# Minibinder interface with a bacterial Mrr domain protein

The site on this bacterial restriction endonuclease type IV Mrr domain-containing protein posed a mixed chemical problem. Hydrophobic isoleucine, leucine and phenylalanine side chains lay beside serines, asparagines and stretches of loop backbone. Covering nonpolar surface is generally favorable, but a polar group that loses its water needs a new hydrogen-bonding partner.

Target sequence: MEKNDFTEKMRQWLESFFKRKLASTHTVLEVLAPTSSLAKLNNEHIKGLQNYSSWDFKPDVFGIIQDKTTKHKEVVLLNRSTSALSLKEIGEINCYARLTKSTLVFLASTRGLSSEVNILLLDDDIRKRILQLNGGGEITIFAWDEKSDSINQNSIVPFNKKDFLLN

Starting 66-residue minibinder: GKVPVVESDSVEELIEIAKKVGAYKIEIYQPGDDDEFFVYLLDENGKIIAAVIMPQELEEEVEKLQ

All structures and effects on binding came from computational prediction, and none was measured. Each mutant was built on the running best, initially the starting design. Below, residues numbered up to 66 belong to the binder and higher numbers to the target.

## The central strands and their flanking loops

Mutant I28Y/L42G changed I28 in strand 2, which grazed target N154, and L42 in strand 3, which rested on target F159. Once these edits were introduced, the predicted interaction weakened sharply, and they were dropped. The binder could not be placed with confidence. Glycine removes a hydrophobic side chain and is a poor strand former, so it may have harmed both interface and fold, although Y28 could also have contributed.

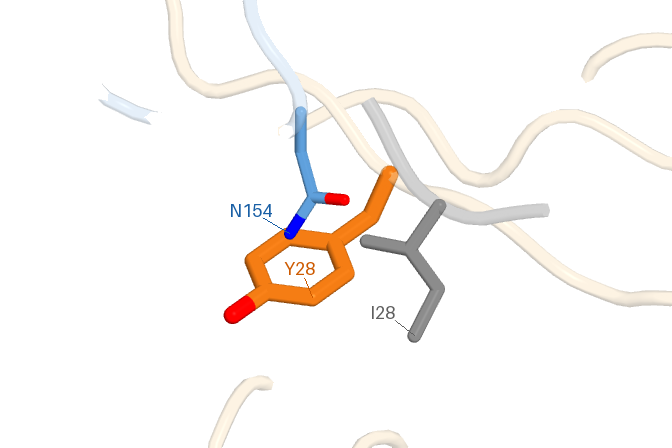
I28Y is shown near target N154, with the old side chain in gray, the new one in orange and the target in blue. Each close-up shows one of several predicted models, with close polar atoms joined by dashes; the description keeps to bonds found in a majority of the models.

P31Y/F38T altered loop residue P31, whose backbone hydrogen-bonded to N152, and F38 in strand 3, which covered S115 and I119. Model output for the pair showed severely impaired binding. No reliable complex emerged. Tyrosine may have crowded the loop, or threonine may have been too short to replace the ring.

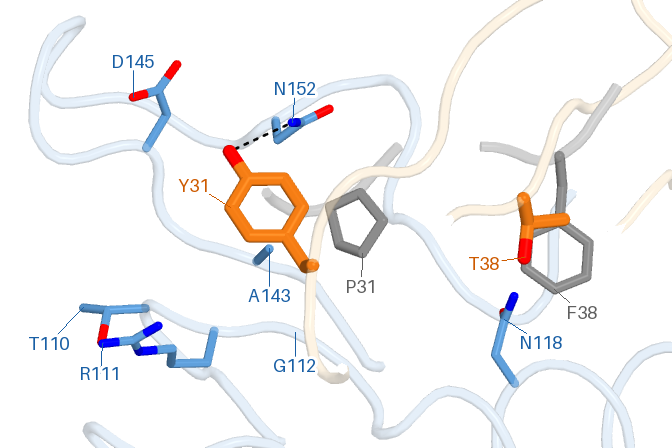
P31Y/F38T is shown with target residues including R111, G112, N118 and N152.

K2M/E27V replaced K2, near the N terminus, whose backbone bonded to D123, and E27 in strand 2, which lay against F159 and formed a salt bridge with K162. This binder was expected to bind about as avidly as the running best and was not adopted. M2 kept the backbone bond, while V27 lost the salt bridge and only brushed F159. The ion pair therefore seemed dispensable, as exposed ones often are.

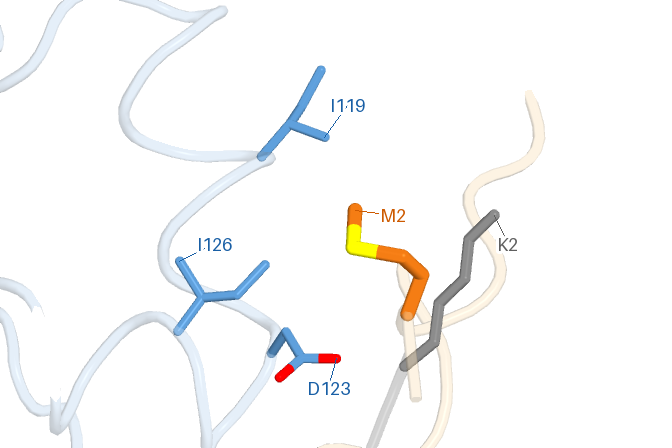
K2M is shown with target I119, D123 and I126.

Y29S/E59A removed a strand 2 tyrosine that lay across N118, S155 and V157, and a helix 2 glutamate with no lasting target contact. With both edits in place, the modelled interaction weakened. S29 scarcely reached N118 and N154, while P31 gained contact with N118 and a backbone bond to L113. Those gains probably did not make up for the surface the ring had covered.

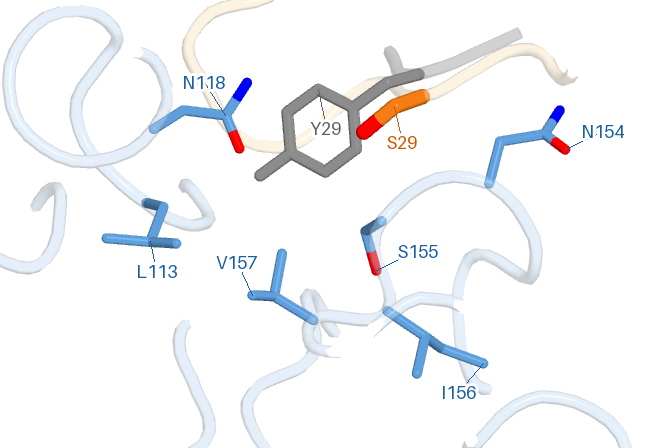
Y29S is shown with target residues including N118, N154, S155 and V157.

Q30M/L42H/K47Q/I53T changed loop residue Q30, bonded through its backbone to N152 and N154, and L42 on F159. It also changed loop residue K47 and strand 4 residue I53, which lightly touched D124 and I119, respectively. The model reported greatly impaired binding. It gave no trustworthy placement, so contacts could not identify the cause, though making two hydrophobic strand positions polar was a plausible cost.

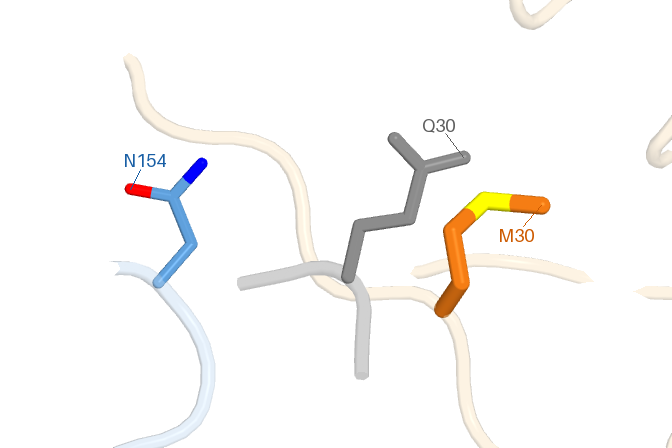
Q30M is shown beside target N154.

Y29Q/P31V replaced the tyrosine over N118, S155 and V157 and the proline whose backbone bonded to N152. This binder was predicted to bind far more avidly, and it became the running best. Q29 lay against S155 and hydrogen-bonded to the I156 backbone, while V31 settled onto S115 and N118. Nearby, D33 met S115, E36 hydrogen-bonded to it and F38 reached N118, although Y40 lost its bond to N118.

Glutamine has the reach that serine lacks and an amide suited to exposed backbone. Valine offers a compact nonpolar surface without proline's ring constraint. Either or both could have explained the gain.

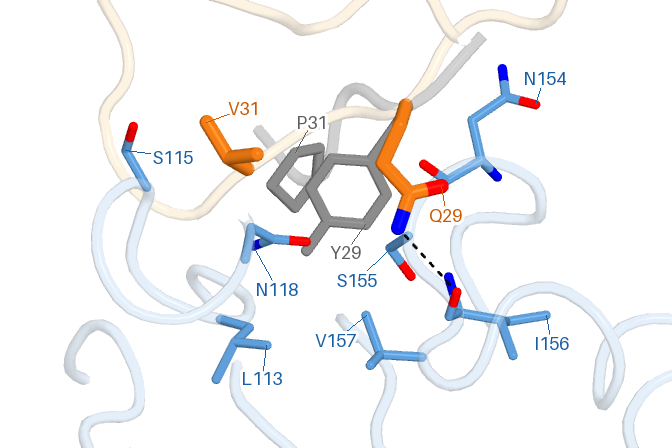
Y29Q/P31V is shown with target residues including S115, N118, S155 and I156.

## The sheet face over target I119, L122 and F159

K2R/I28S/I48P/I53M changed K2 and I28, in glancing contact with D123 and N154, along with loop residue I48 on L122 and F159, and I53, now on I119. Once the edits were made, the computed interaction became much weaker. No dependable binding geometry was found. Proline may have distorted the loop over the hydrophobic patch, or serine may have destabilized strand 2.

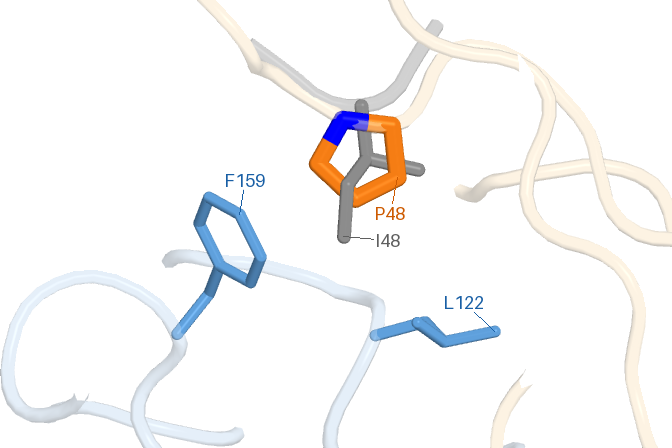
I48P is shown with target L122 and F159.

Y40W/I53Y enlarged Y40 in strand 3, which covered L122 and F159, and I53, which contacted I119. Model output indicated essentially unaltered binding, so the running best stayed. W40 covered the same pair, whereas Y53 left I119 and skimmed S115. Among other shifts, the Q29 hydrogen bond moved to the S155 backbone. Position 40 apparently tolerated a larger aromatic ring.

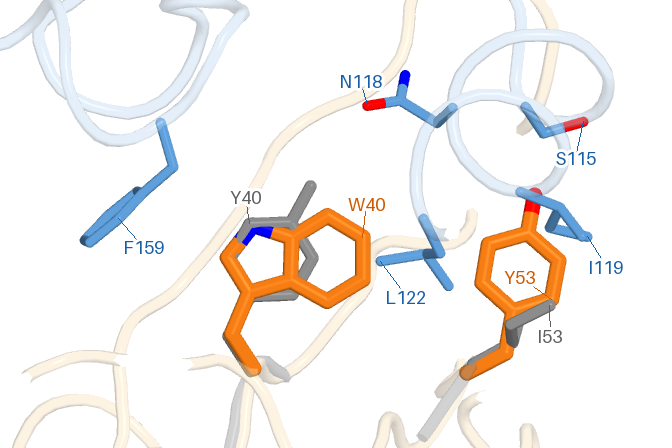
Y40W/I53Y is shown with target S115, N118, I119, L122 and F159.

V5L/D33N changed V5 in strand 1, at the fringe of I119 and L122, and loop residue D33, which sat against S115. The resulting binder was expected to bind less avidly than the running best. L5 reached I119, but I53 lost that contact, and N33 drew back from S115. Leucine may simply have displaced a neighbor, while the neutral amide may have suited S115 less well than a carboxylate.

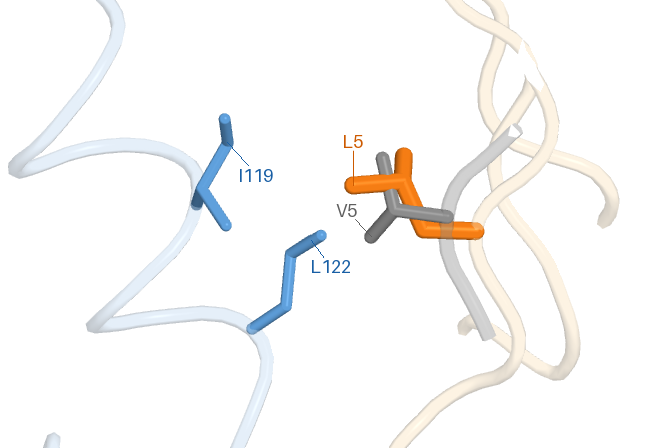
V5L is shown with target I119 and L122.

L42F/I53W put aromatic rings in place of L42 on F159 and I53 on I119. After these edits, the predicted interaction weakened greatly. F42 still met F159, but I48 no longer did. W53 moved onto S115, and E36 lost its hydrogen bond there. Despite some new contacts with N154 and N118, the added bulk seemed to displace useful neighbors.

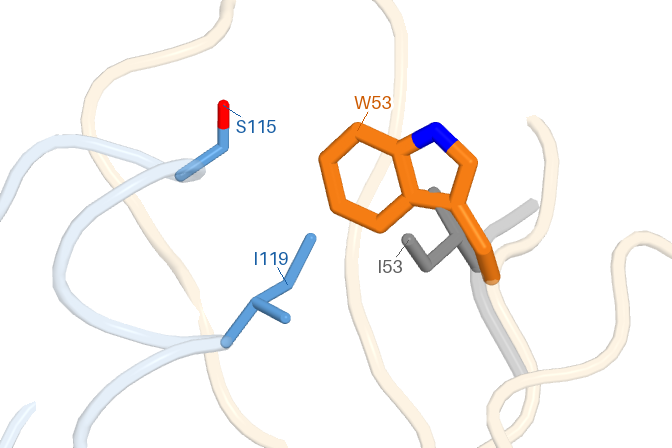
I53W is shown with target S115 and I119.

D33L/Y40S exchanged the aspartate beside S115 and the tyrosine over L122 and F159. The model indicated heavily impaired binding. It could not settle on a complex. The edits put a nonpolar group beside a hydroxyl and a small polar group over hydrophobic surface, and either mismatch could have been responsible.

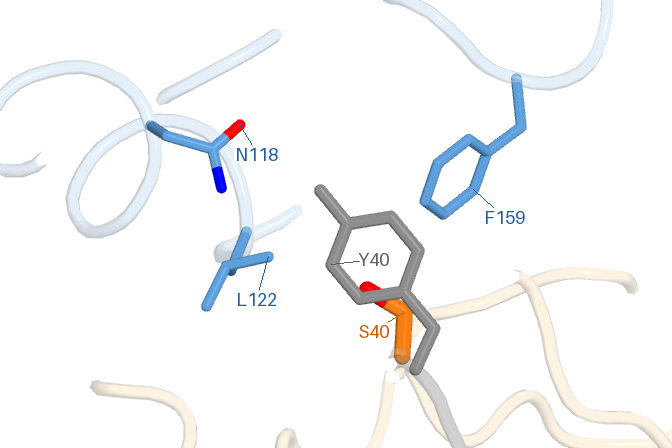
Y40S is shown with target N118, L122 and F159.

## The loop after strand 2 and the adjoining sheet

Q29R/D33E/F38M/L42Y altered Q29 at S155 and I156, D33 at S115, F38 across S115, N118 and I119, and L42 at F159. This binder was predicted to bind far less avidly than the running best. R29 hydrogen-bonded to the N154 and I156 backbones, and E33 bonded to S115, which lost E36 as a partner. M38 retained only N118, and Y42 hardly met F159. The added hydrogen bonds apparently could not offset the poorer packing.

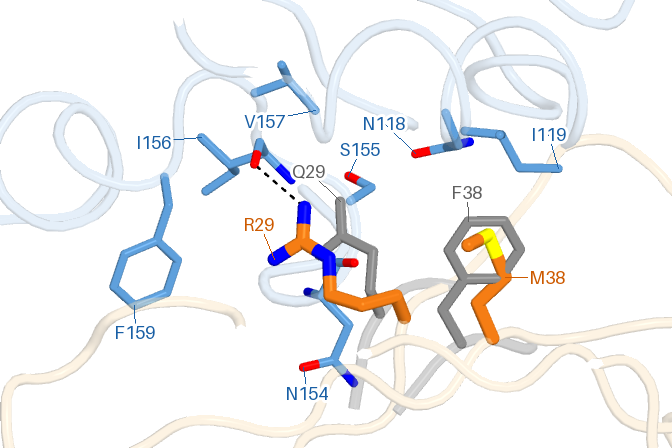
Q29R/F38M is shown with target residues including N118, I119, N154 and I156.

G32A/E59F changed loop residue G32, whose backbone bonded to R111 and L113, and E59, which had no persistent target partner. Once the pair was introduced, the modelled interaction strengthened, and this mutant became the running best. A32 kept both bonds and nestled against A84, R111 and G112. Hydrogen bonds appeared from G1 to D124, Q30 to N152 and Y40 to N118, while D34 lost a salt bridge to R111.

Since F59 made no stable contact either, the likelier explanation was that the alanine methyl filled a small hollow, although neither edit was tested alone.

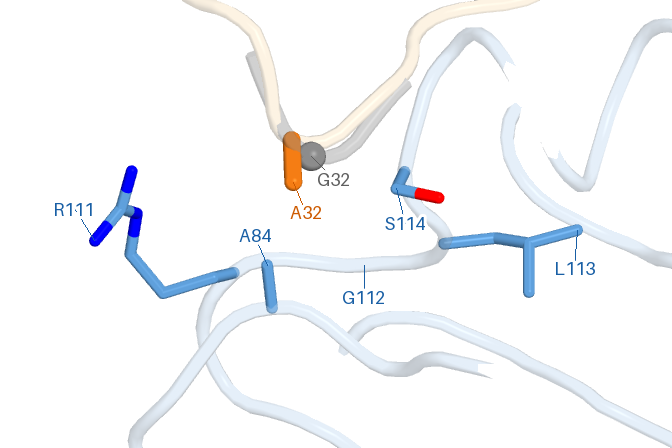
G32A is shown with target A84, R111, G112, L113 and S114.

V31L/D33E lengthened V31, on S115 and N118, and D33, which touched S115 and bonded to its backbone. Model output for this mutant showed strongly impaired binding. L31 kept the same partners, and E33 added contact with S114 and a bond to the S115 side chain. However, the E36–S115 and G1–D124 bonds disappeared, as did F38's contact with N118. The loop may have had little room for longer side chains, though the contacts only partly explained so large a loss.

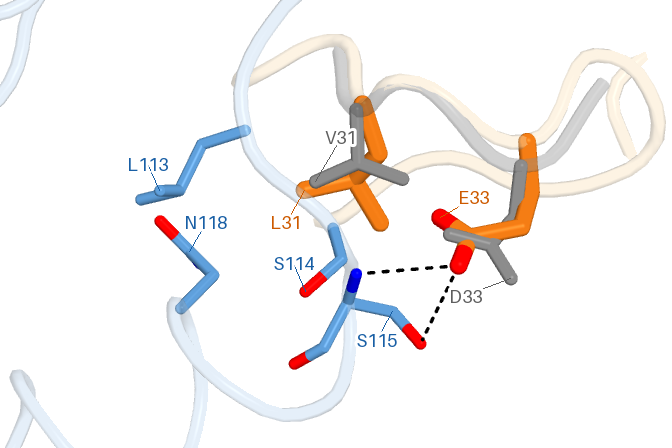
V31L/D33E is shown with target L113, S114, S115 and N118.

Q30E/D34E/F38H/G46D changed Q30, bonded to N152 and N154, and F38, over S115, N118 and I119. The loop residues D34 and G46 had only marginal contact with R111 and F159, respectively. This binder was expected to bind more avidly and took over as the running best. H38 kept the phenylalanine's contacts and added hydrogen bonds to S115 and N118. E30 held its bonds and lay closer against N154, V5 reached I119, and E34 and D46 remained peripheral.

Histidine plausibly suited this mixed surface because, unlike threonine or methionine, it combined a flat ring with polar nitrogens. Its share of the gain was not isolated.

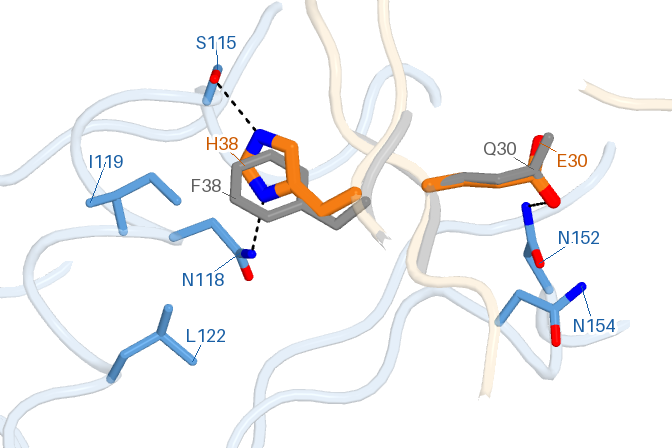
Q30E/F38H is shown with target residues including S115, N118, N152 and N154.

A32Q/L42A replaced the alanine tucked against A84, R111 and G112 and the leucine on F159. With these edits, the predicted interaction weakened steeply. Q32 lost the G112 contact and the backbone bond to R111, and A42 scarcely reached F159. Glutamine was probably too large for its hollow, alanine too small for its patch, or both.

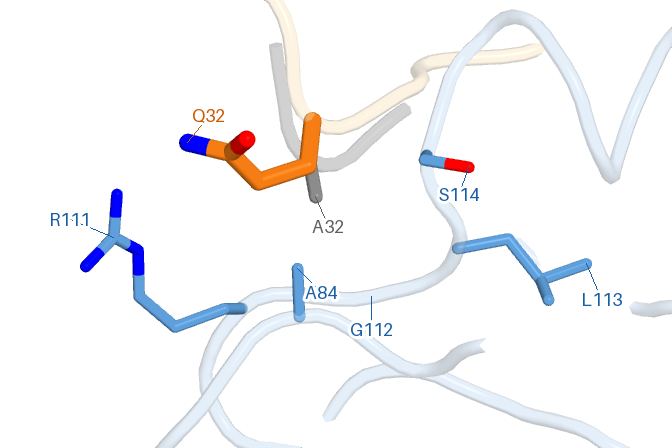
A32Q is shown with target A84, R111, G112, L113 and S114.

V5F/Y40F changed V5, on I119, and Y40, which covered L122 and F159 and hydrogen-bonded to N118. The model returned impaired binding, and the edits were dropped. Both rings kept the hydrophobic contacts, but F40 had no hydroxyl for N118. That loss may have mattered, although Y29Q/P31V had fared well while losing the same bond. Bulk at position 5 was another candidate, consistent with the V5L mutant.

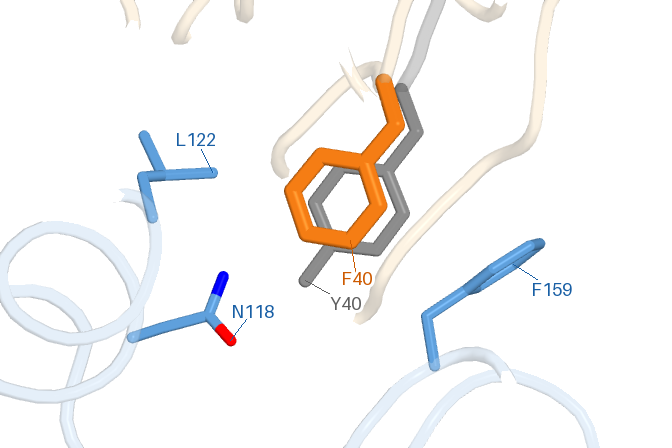
Y40F is shown with target N118, L122 and F159.

## The whole interface

The best design overall carried Y29Q/Q30E/P31V/G32A/D34E/F38H/G46D/E59F. It was predicted to bind far better than the start, with a confidently modelled interface.

Final sequence: GKVPVVESDSVEELIEIAKKVGAYKIEIQEVADEDEFHVYLLDENDKIIAAVIMPQELFEEVEKLQ

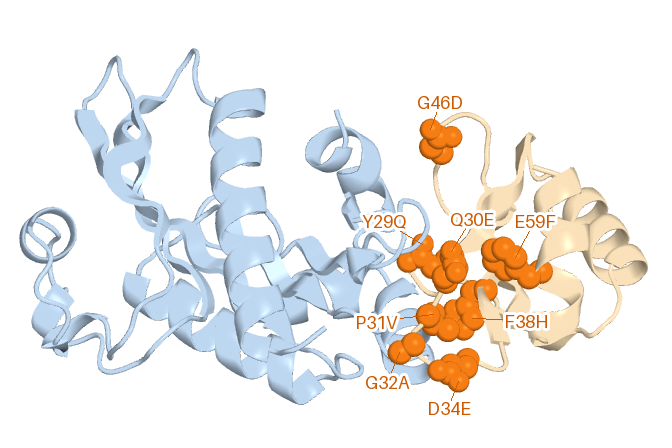
The final complex is shown with the target in pale blue, the binder in pale orange and the side chains that differ from the start as orange spheres.

The predictions favored a closely fitted binder loop beside a largely hydrophobic sheet face. In and around the loop, they favored glutamine at 29 to reach the target's I156 backbone, a compact valine at 31 against S115 and N118, alanine at 32 beside A84, R111 and G112, and a short aspartate at 33. Backbone bonds from positions 30 and 32 and the E36 bond to S115 completed this region.

On the sheet side, they favored a hydrogen-bonding ring at 38, a large aromatic at 40 over L122 and F159, and aliphatic L42 and I48 around F159. The E27 salt bridge appeared optional.

Since edits always came in groups, the changes to avoid were inferred from the mutants that shared them. The predictions went against larger side chains at 5, 31 and 32, every replacement tried for D33 or L42, and loss of the ring at 38 or 40. Extra hydrogen bonds seemed to help only where the surrounding packing survived.